User: The target is the bacterial small ribosomal subunit protein bS18: MNKKSGRDSGLAMPKRRKSDPLVAAKIEFVDYKDVNLLRKFLSESGKILPARITGTSRTNQRMITKAIKRARAIGLLPFSGNS

The starting antibody Fv, numbered sequentially along each chain, is: VH: QVQLVQSGAEVKKPGSSVKVSCKASGGSISSLVISWVRQAPGQGLEWMGWIFPALGQANYAQKFQGRVIITADESSNTAYMELNSLKSEDTAVYYCAKIYYDSDTDSDDGWVLIFDIWGQGTMVTVSS VL: DIVLTQTPLSLPVSLGDQASISCRSSQSLVSSNGVNHLHWYLQKPGQSPKLLIYKGSTRASGVPDRFSGSGSGTDFTLKISRVEAEDLGVYFCSQDVEDYPITFGAGTKLELK

Modelled complex:
């Protein structure tokens, strides 16, 4: 992840909806073992947050969802709860 | 349970700015989606925007784009709404509210976004 | 933007009356999964709004069963079977349809005759 280059920093693009957080962080592949990254896409109750909230593109949303479901299946993340 | 407590009332002159705070307790603001909604005297509710601090994402209603800045400070567990270039029509009570998202599935479809917890409101008066 | 039109704007009642409040939308609020993106809030005098009904008909926690929501698509109704003093205030409908800004109706003031 390289955060120091490639930005149109200092310009607001009023017509853009929001930046895809994976694109902004230059992440092309989501590691299902990176629980710190994956937790940022979960609600308080552990539900996968919608792209409307996270700004994630449809393609990257599917990749995040797959990674989270894989992490849950092997015990790295909990399934959604009732809190 | 999450609670939201806002800063006190403010009186401002046209052309100035106001920054309203919204302190969360009972939960970390990093995992919350905090929205701002205003209500002019005797009028209805108007959504201004939200922030999701965990990803640094803020989304603004088009009417306020360019005048409003919504931020969060994790160390103080506080969200902020700053409204610039104030006009008399900006006189209103400003609320912060927590978004609750409900879905029957782990899919991106069918989410509803509702305001389940509200701050007490902050009166901002803009007058000469 | 999606416009929500509430009727009536003022609803005078006696305690114990049934009350009915309408919210009509400029376009359908039903998602492809059949979910109604229409919610109801109550703002009691001097208080912040509070969630009452979401997804058209689901009562929020702690809301008495005398409150019911119905409707689908563009036409929604909130009913109170027996109005109590604590029910007085302004009722707002709200929508959260994807790709549109969240909007509210103008409100219906439930007040004593």

Model: All the structures and outcomes discussed here come from model predictions, and none from experiment.

User: The first step is VH T105→D, in CDR-H3. What does it do?

Model: The design ranks about the same. Neither threonine nor aspartate keeps a steady contact with the target, so the added negative charge has no partner in this model. The starting design remains the parent sequence.

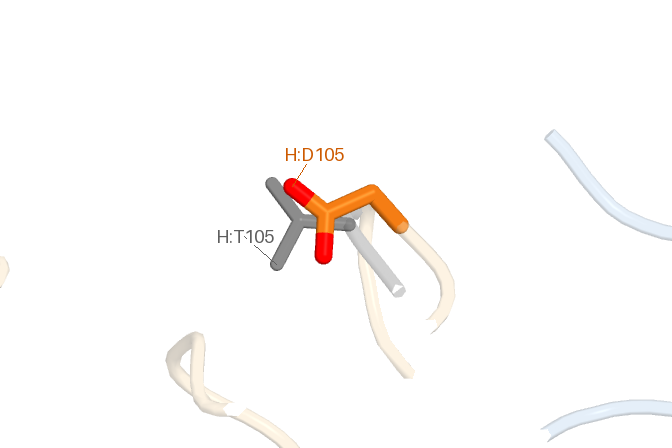
VH T105→D has no target residue near enough to draw; close-ups show the old side chain in gray, the new one in orange and target residues in blue. Only one of the repeated predictions is pictured each time, with dashes for its possible hydrogen bonds; some don't hold up in repeat predictions, and the text doesn't count them.

User: What about VL G56→A, in CDR-L2?

Model: The calculation is indifferent to it. This position makes no lasting target contact with or without the methyl group. Elsewhere, VH D106 stops resting against target I48, at no evident cost. The mutation is not kept.

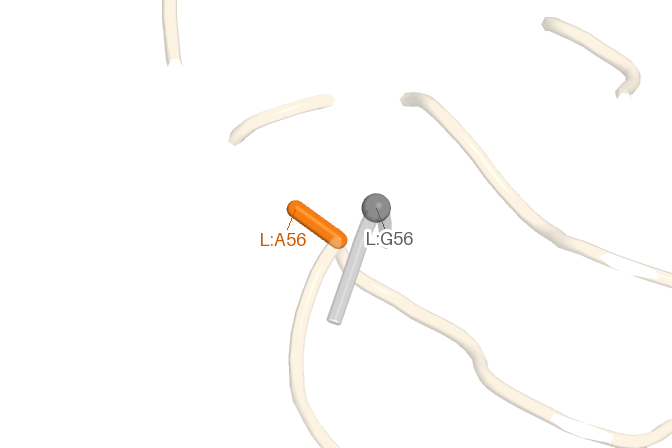
VL G56→A, with no target residue close enough to show.

User: Next come VH L32→D in CDR-H1 and VL E98→S in CDR-L3, together.

Model: The pair is predicted to bind worse and is dropped. VH L32 lies against target E44, and aspartate replaces that packing with a negative charge beside another negative charge. VL 98 only grazes target R52 either way. VH S31 and W111 gain contacts, while VL Y100 loses its backbone hydrogen bond to R52. Repulsion from E44 is the likeliest cause, though this step cannot separate the mutations.

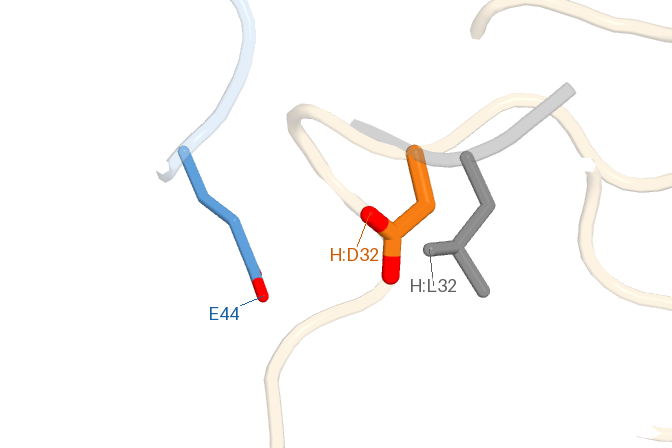
VH L32→D beside target E44.

User: How does VL I102→T, in CDR-L3, fare?

Model: It is computed to be neutral. Isoleucine just brushes target R52, and the smaller threonine has no steady contact. VH W50 and VL Y100 also lose contacts with R52, apparently tolerable losses. The parent sequence stays.

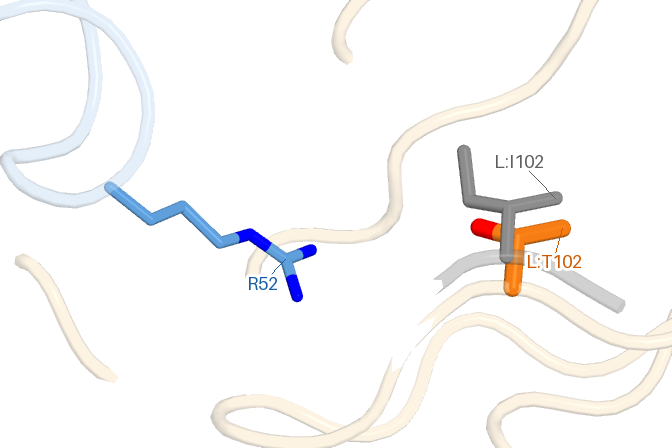
VL I102→T with target R52.

User: And VH F52→Y, in CDR-H2?

Model: The calculation favors it, and it joins the parent sequence. Phenylalanine sits against target L49 and I53. Tyrosine keeps that hydrophobic packing and adds a hydrogen bond to the backbone of target K40, while VH W111 picks up contact with L49. The gain probably comes from a hydroxyl that finds a polar partner without displacing the ring.

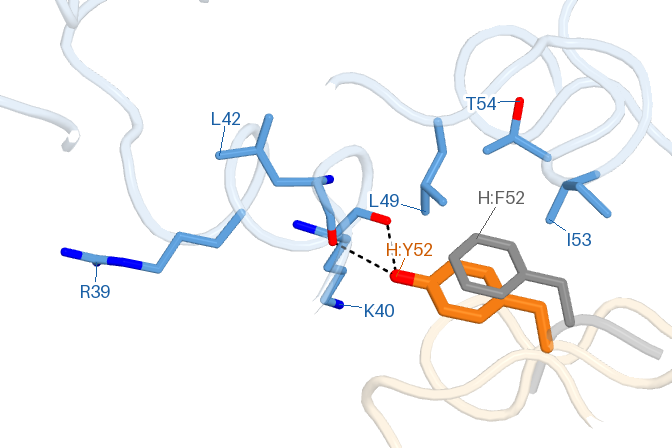
VH F52→Y among target R39, K40, L42, L49, I53 and T54.

User: What happens with VL E98→P, in CDR-L3?

Model: Predicted binding is essentially unchanged, so it is left out. Proline, like glutamate, hardly reaches target R52, although the binder shifts on the target and VH Y52 comes to rest against K40. The glutamate looks dispensable, which adds to the suspicion that VH L32→D caused the earlier loss.

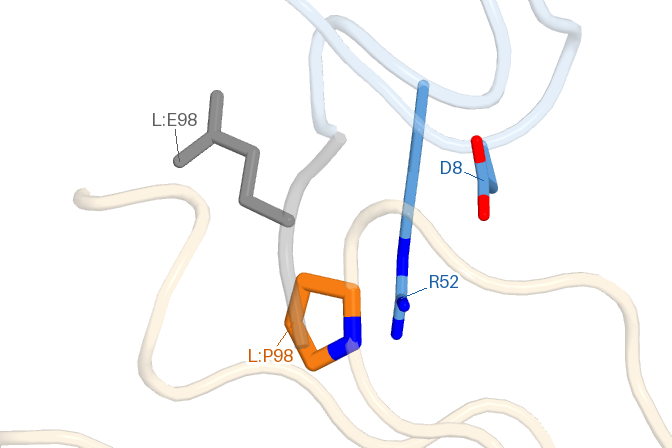
VL E98→P with target D8 and R52.

User: This step combines VH S31→N in CDR-H1 with VH Y101→V in CDR-H3.

Model: The combination ranks higher, and both are carried forward. Serine at VH 31 only leans on target E44; asparagine keeps that contact and adds a hydrogen bond between their backbones. At VH 101, tyrosine lies against target S43 and L49, whereas the compact valine meets P50. VH L32 and K98 also gain packing with E44, and VH Y52 with K40, while VH W111 leaves L49. A snugger fit around E44 and P50 may explain the result, but neither mutation can be credited alone.

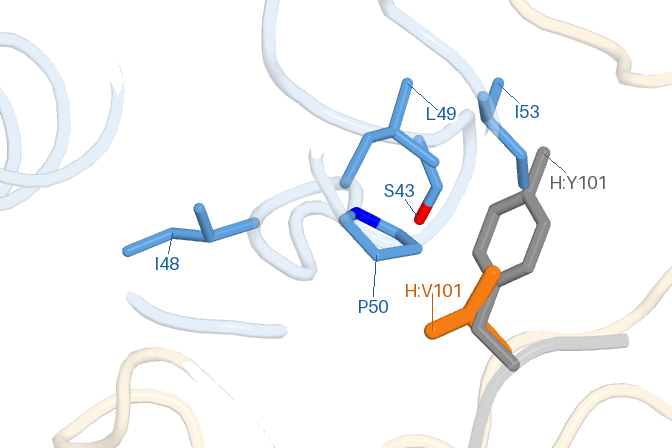
VH Y101→V, one mutation of the pair, with target S43, I48, L49, P50 and I53.

User: What does VH W111→T do in CDR-H3?

Model: It is predicted to bind better and enters the parent sequence. Tryptophan covers target P50 and hydrogen-bonds to the backbone of I48. Threonine keeps the P50 contact but trades that bond for a backbone hydrogen bond with R52. VH V101 now reaches target S43, VH D108 meets P50, and VL D96 regains a salt bridge with R52. Some packing on E44 goes, as does the bond from VL Y100 to R52. Removing the bulky indole plausibly lets the loop settle around P50 and R52.

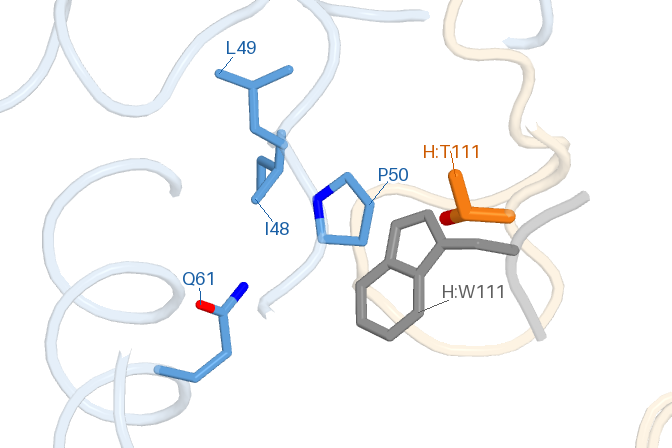
VH W111→T with target I48, L49, P50 and Q61.

User: And VH L55→Y, in CDR-H2?

Model: It is strongly disfavored by the calculation and is discarded. Leucine nestles among target P21, K40, F41 and T54. Tyrosine keeps the others but loses T54, and nearby VH Q57 also leaves T54, packing against S19 instead. The contact changes are modest for so large a drop, but they suggest that this largely hydrophobic site fits a branched aliphatic side chain better than a long, flat ring with a polar tip.

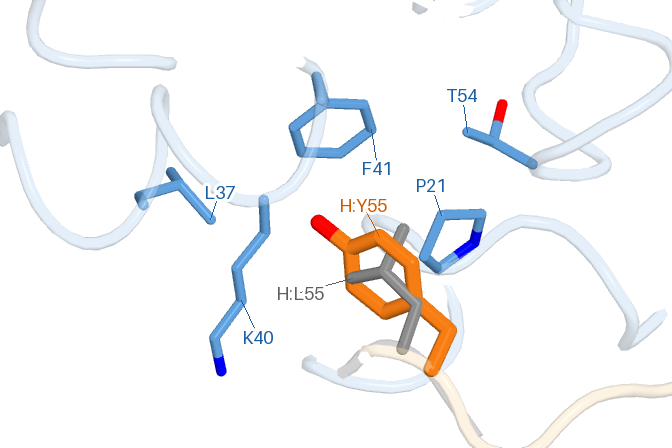
VH L55→Y with target P21, L37, K40, F41 and T54.

User: Does VL E98→P behave differently in the current parent sequence?

Model: It again ranks about level and is not adopted. This time proline does pack against target R52, which glutamate only skims. VH K98 and D106 gain contacts with target E44 and T65, while VH V101 loses S43, to no net effect.

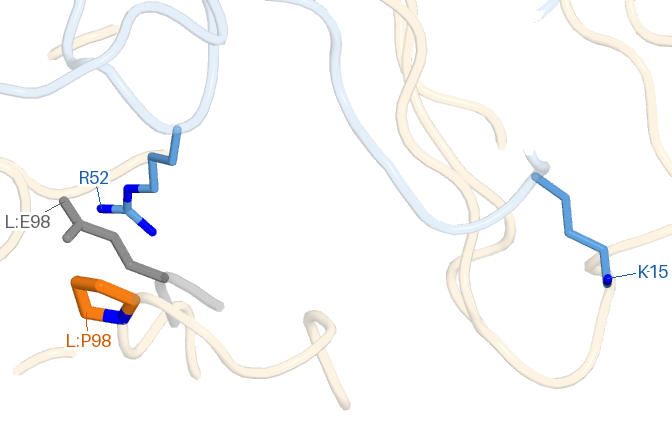
VL E98→P with target K15 and R52.

User: What about revisiting VH T105→D?

Model: The calculation still shows no preference, so threonine stays. Yet where threonine has no steady contact, aspartate now packs against target I48, makes a backbone hydrogen bond with K69 and forms a salt bridge with R72. VH V101 also reaches L49. Neighboring VH D106 already engages K69 and R72 in the parent sequence, so another acid may be redundant.

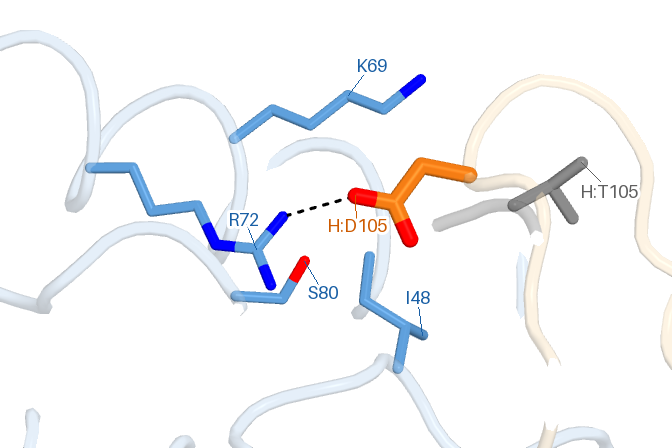
VH T105→D with target I48, K69, R72 and S80.

User: How about VL H37→F, in CDR-L1?

Model: Predicted binding holds steady, and histidine is retained. Both rings sit at the fringe of target R52, probably too loosely engaged for their difference in polarity to matter.

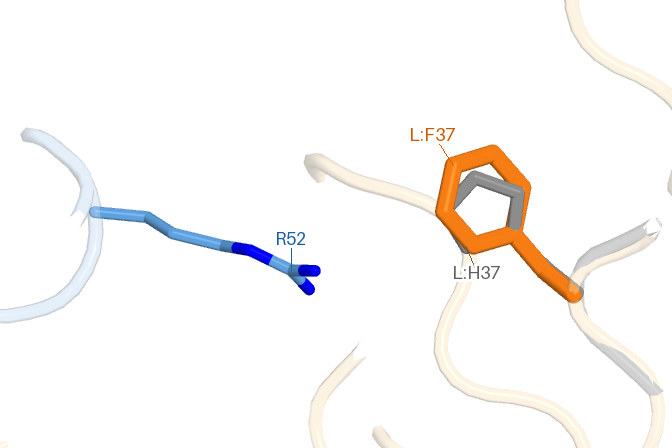
VL H37→F near target R52, with the old binder overlaid on the new pose.

User: And VL G56→A on this parent sequence?

Model: Once more it is computed to be neutral and is left out. Neither residue has a stable contact with the target, so the extra methyl has nothing there to pack against.

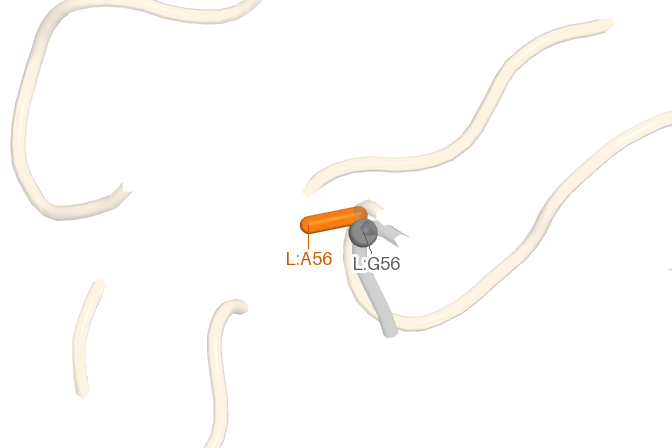
VL G56→A, with no target residue within drawing range.

User: What comes of VH S30→R, in CDR-H1?

Model: It ranks neither higher nor lower, so serine stays. Serine has no steady target contact, while arginine brings a positive charge close to target K40. Meanwhile VH N31 gains hydrogen bonds to the backbone of target R39 and L42, VH Q57 gains one to that of T54, and VH V101 loses S43. The new bonds may offset the repulsion.

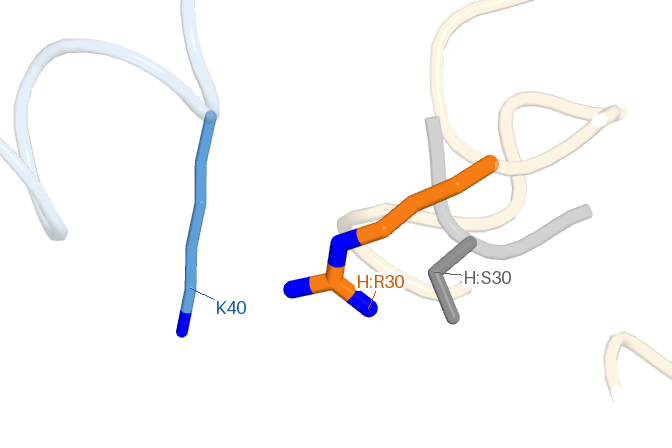
VH S30→R beside target K40.

User: Next is VH Y100→F, in CDR-H3.

Model: The calculation treats it as a tie, and tyrosine remains. Tyrosine lightly touches target E44, S45, K47 and S83; phenylalanine grazes only E44 and S45. The binding position shifts, with VH D106 gaining polar contacts to target K69 and R72, VH D108 moving from P50 to I48, and VH T111 leaving P50. Unlike the hydroxyl at VH 52, this one seems to contribute little.

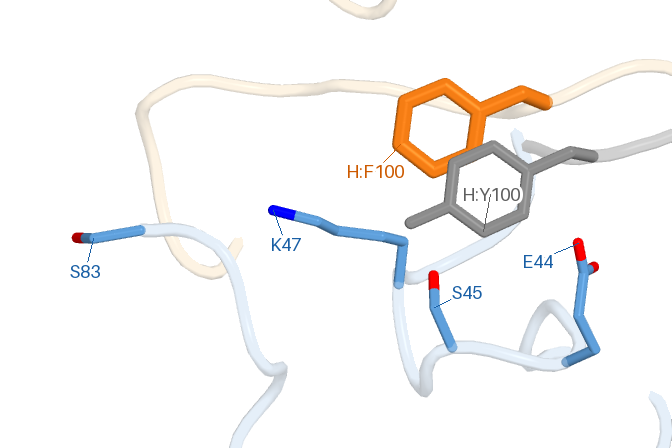
VH Y100→F with target E44, S45, K47 and S83.

User: What about VL D99→E, in CDR-L3?

Model: It is predicted to bind about as well and is not kept. The longer acid, like the shorter one, finds no regular partner on the target. VH Q57, K98 and D106 gain contacts with target T54, E44 and K69, respectively, without lifting the ranking.

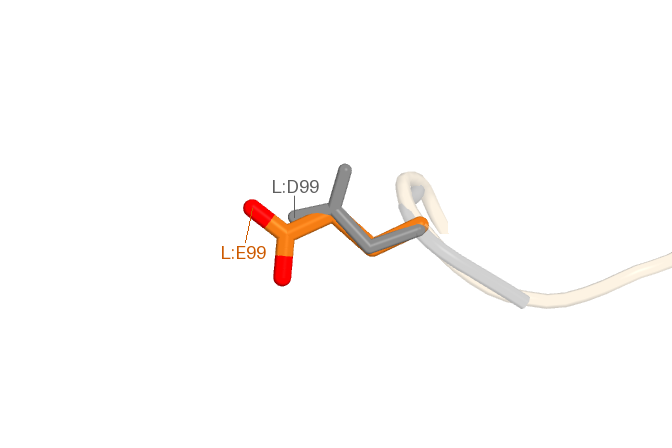
VL D99→E, with the old binder overlaid on the new pose and no target residue near enough to draw.

User: Suppose VH G56→D in CDR-H2 is paired with VL H37→F.

Model: Together they are computed to be neutral, and neither is adopted. VH 56 makes no steady contact as glycine or aspartate, and VL 37 still only brushes target R52. The binder shifts, with VH K98 gaining packing on target E44 and VH V101 losing S43. An added acid is not automatically useful, even against so basic a target.

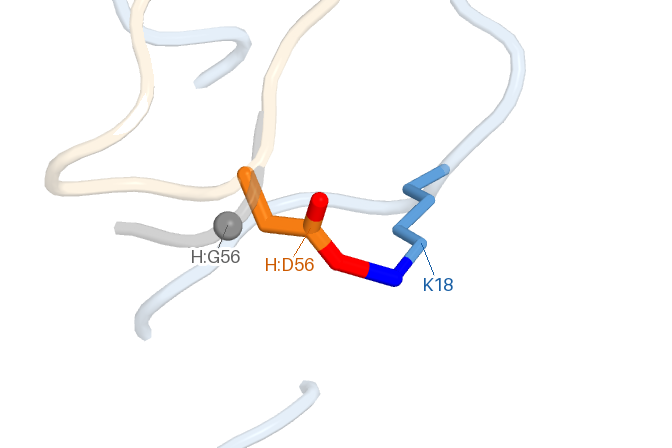
VH G56→D, one mutation of the pair, with target K18.

User: And VH Q57→Y in CDR-H2 with VH D108→T in CDR-H3?

Model: The pair ranks alongside the parent sequence, which stays. Glutamine hydrogen-bonds to the backbone of target S19 and touches T54; tyrosine gives up the bond and spreads over S19, I53, T54 and G55. At VH 108, threonine keeps the contact with target P50 and adds I48, but loses aspartate's hydrogen bond to the A51 backbone. VH W50, Y52 and V101 also gain contacts. Packing seems to replace hydrogen bonding at roughly equal value, though opposing effects of the mutations could be cancelling.

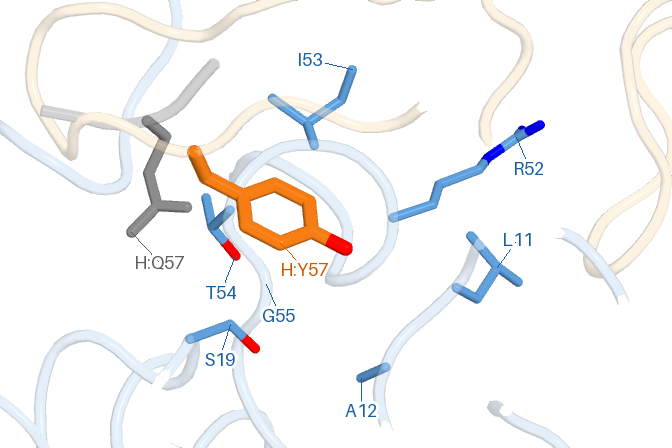
VH Q57→Y, one mutation of the pair, with target residues including S19, R52, I53, T54 and G55.

User: Which design comes out best overall?

Model: The one carrying VH S31→N, F52→Y, Y101→V and W111→T, with VL unchanged. It is predicted to bind far better than the start, and its interface is modelled with confidence.

Its sequence is: VH: QVQLVQSGAEVKKPGSSVKVSCKASGGSISNLVISWVRQAPGQGLEWMGWIYPALGQANYAQKFQGRVIITADESSNTAYMELNSLKSEDTAVYYCAKIYVDSDTDSDDGTVLIFDIWGQGTMVTVSS VL: DIVLTQTPLSLPVSLGDQASISCRSSQSLVSSNGVNHLHWYLQKPGQSPKLLIYKGSTRASGVPDRFSGSGSGTDFTLKISRVEAEDLGVYFCSQDVEDYPITFGAGTKLELK

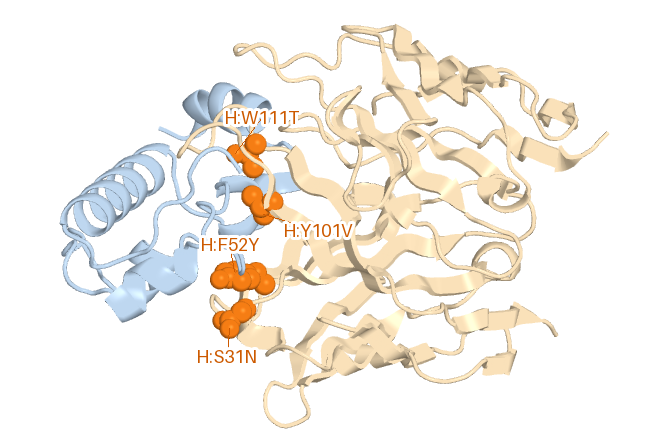
The whole final complex, with the target pale blue, the binder pale orange and side chains that differ from the start as orange spheres.

User: What does this target want from a binder?

Model: The predictions favor an interface carried mainly by VH. In CDR-H2, they favor leucine at VH 55, against target P21, K40, F41 and T54, and tyrosine at VH 52, whose ring lies on L49 and I53 while it hydrogen-bonds to the K40 backbone. VH V33, W50 and L113 add hydrophobic cover for I53.

Around target P50, they favor compact side chains: threonine at VH 111 and valine at VH 101, the latter supported only in combination with asparagine at VH 31.

The modelled salt bridges pair VH K98 with target E44, VH D106 with R72, and VL D96 with R52. None of these binder residues is mutated here, so their importance is inferred from contacts alone.

The predictions argue against tyrosine at VH 55 and probably against an acid at VH 32, where leucine rests on target E44. Extra charges at the rim and the VL mutations tried alone bring no computed gain, even when they add contacts.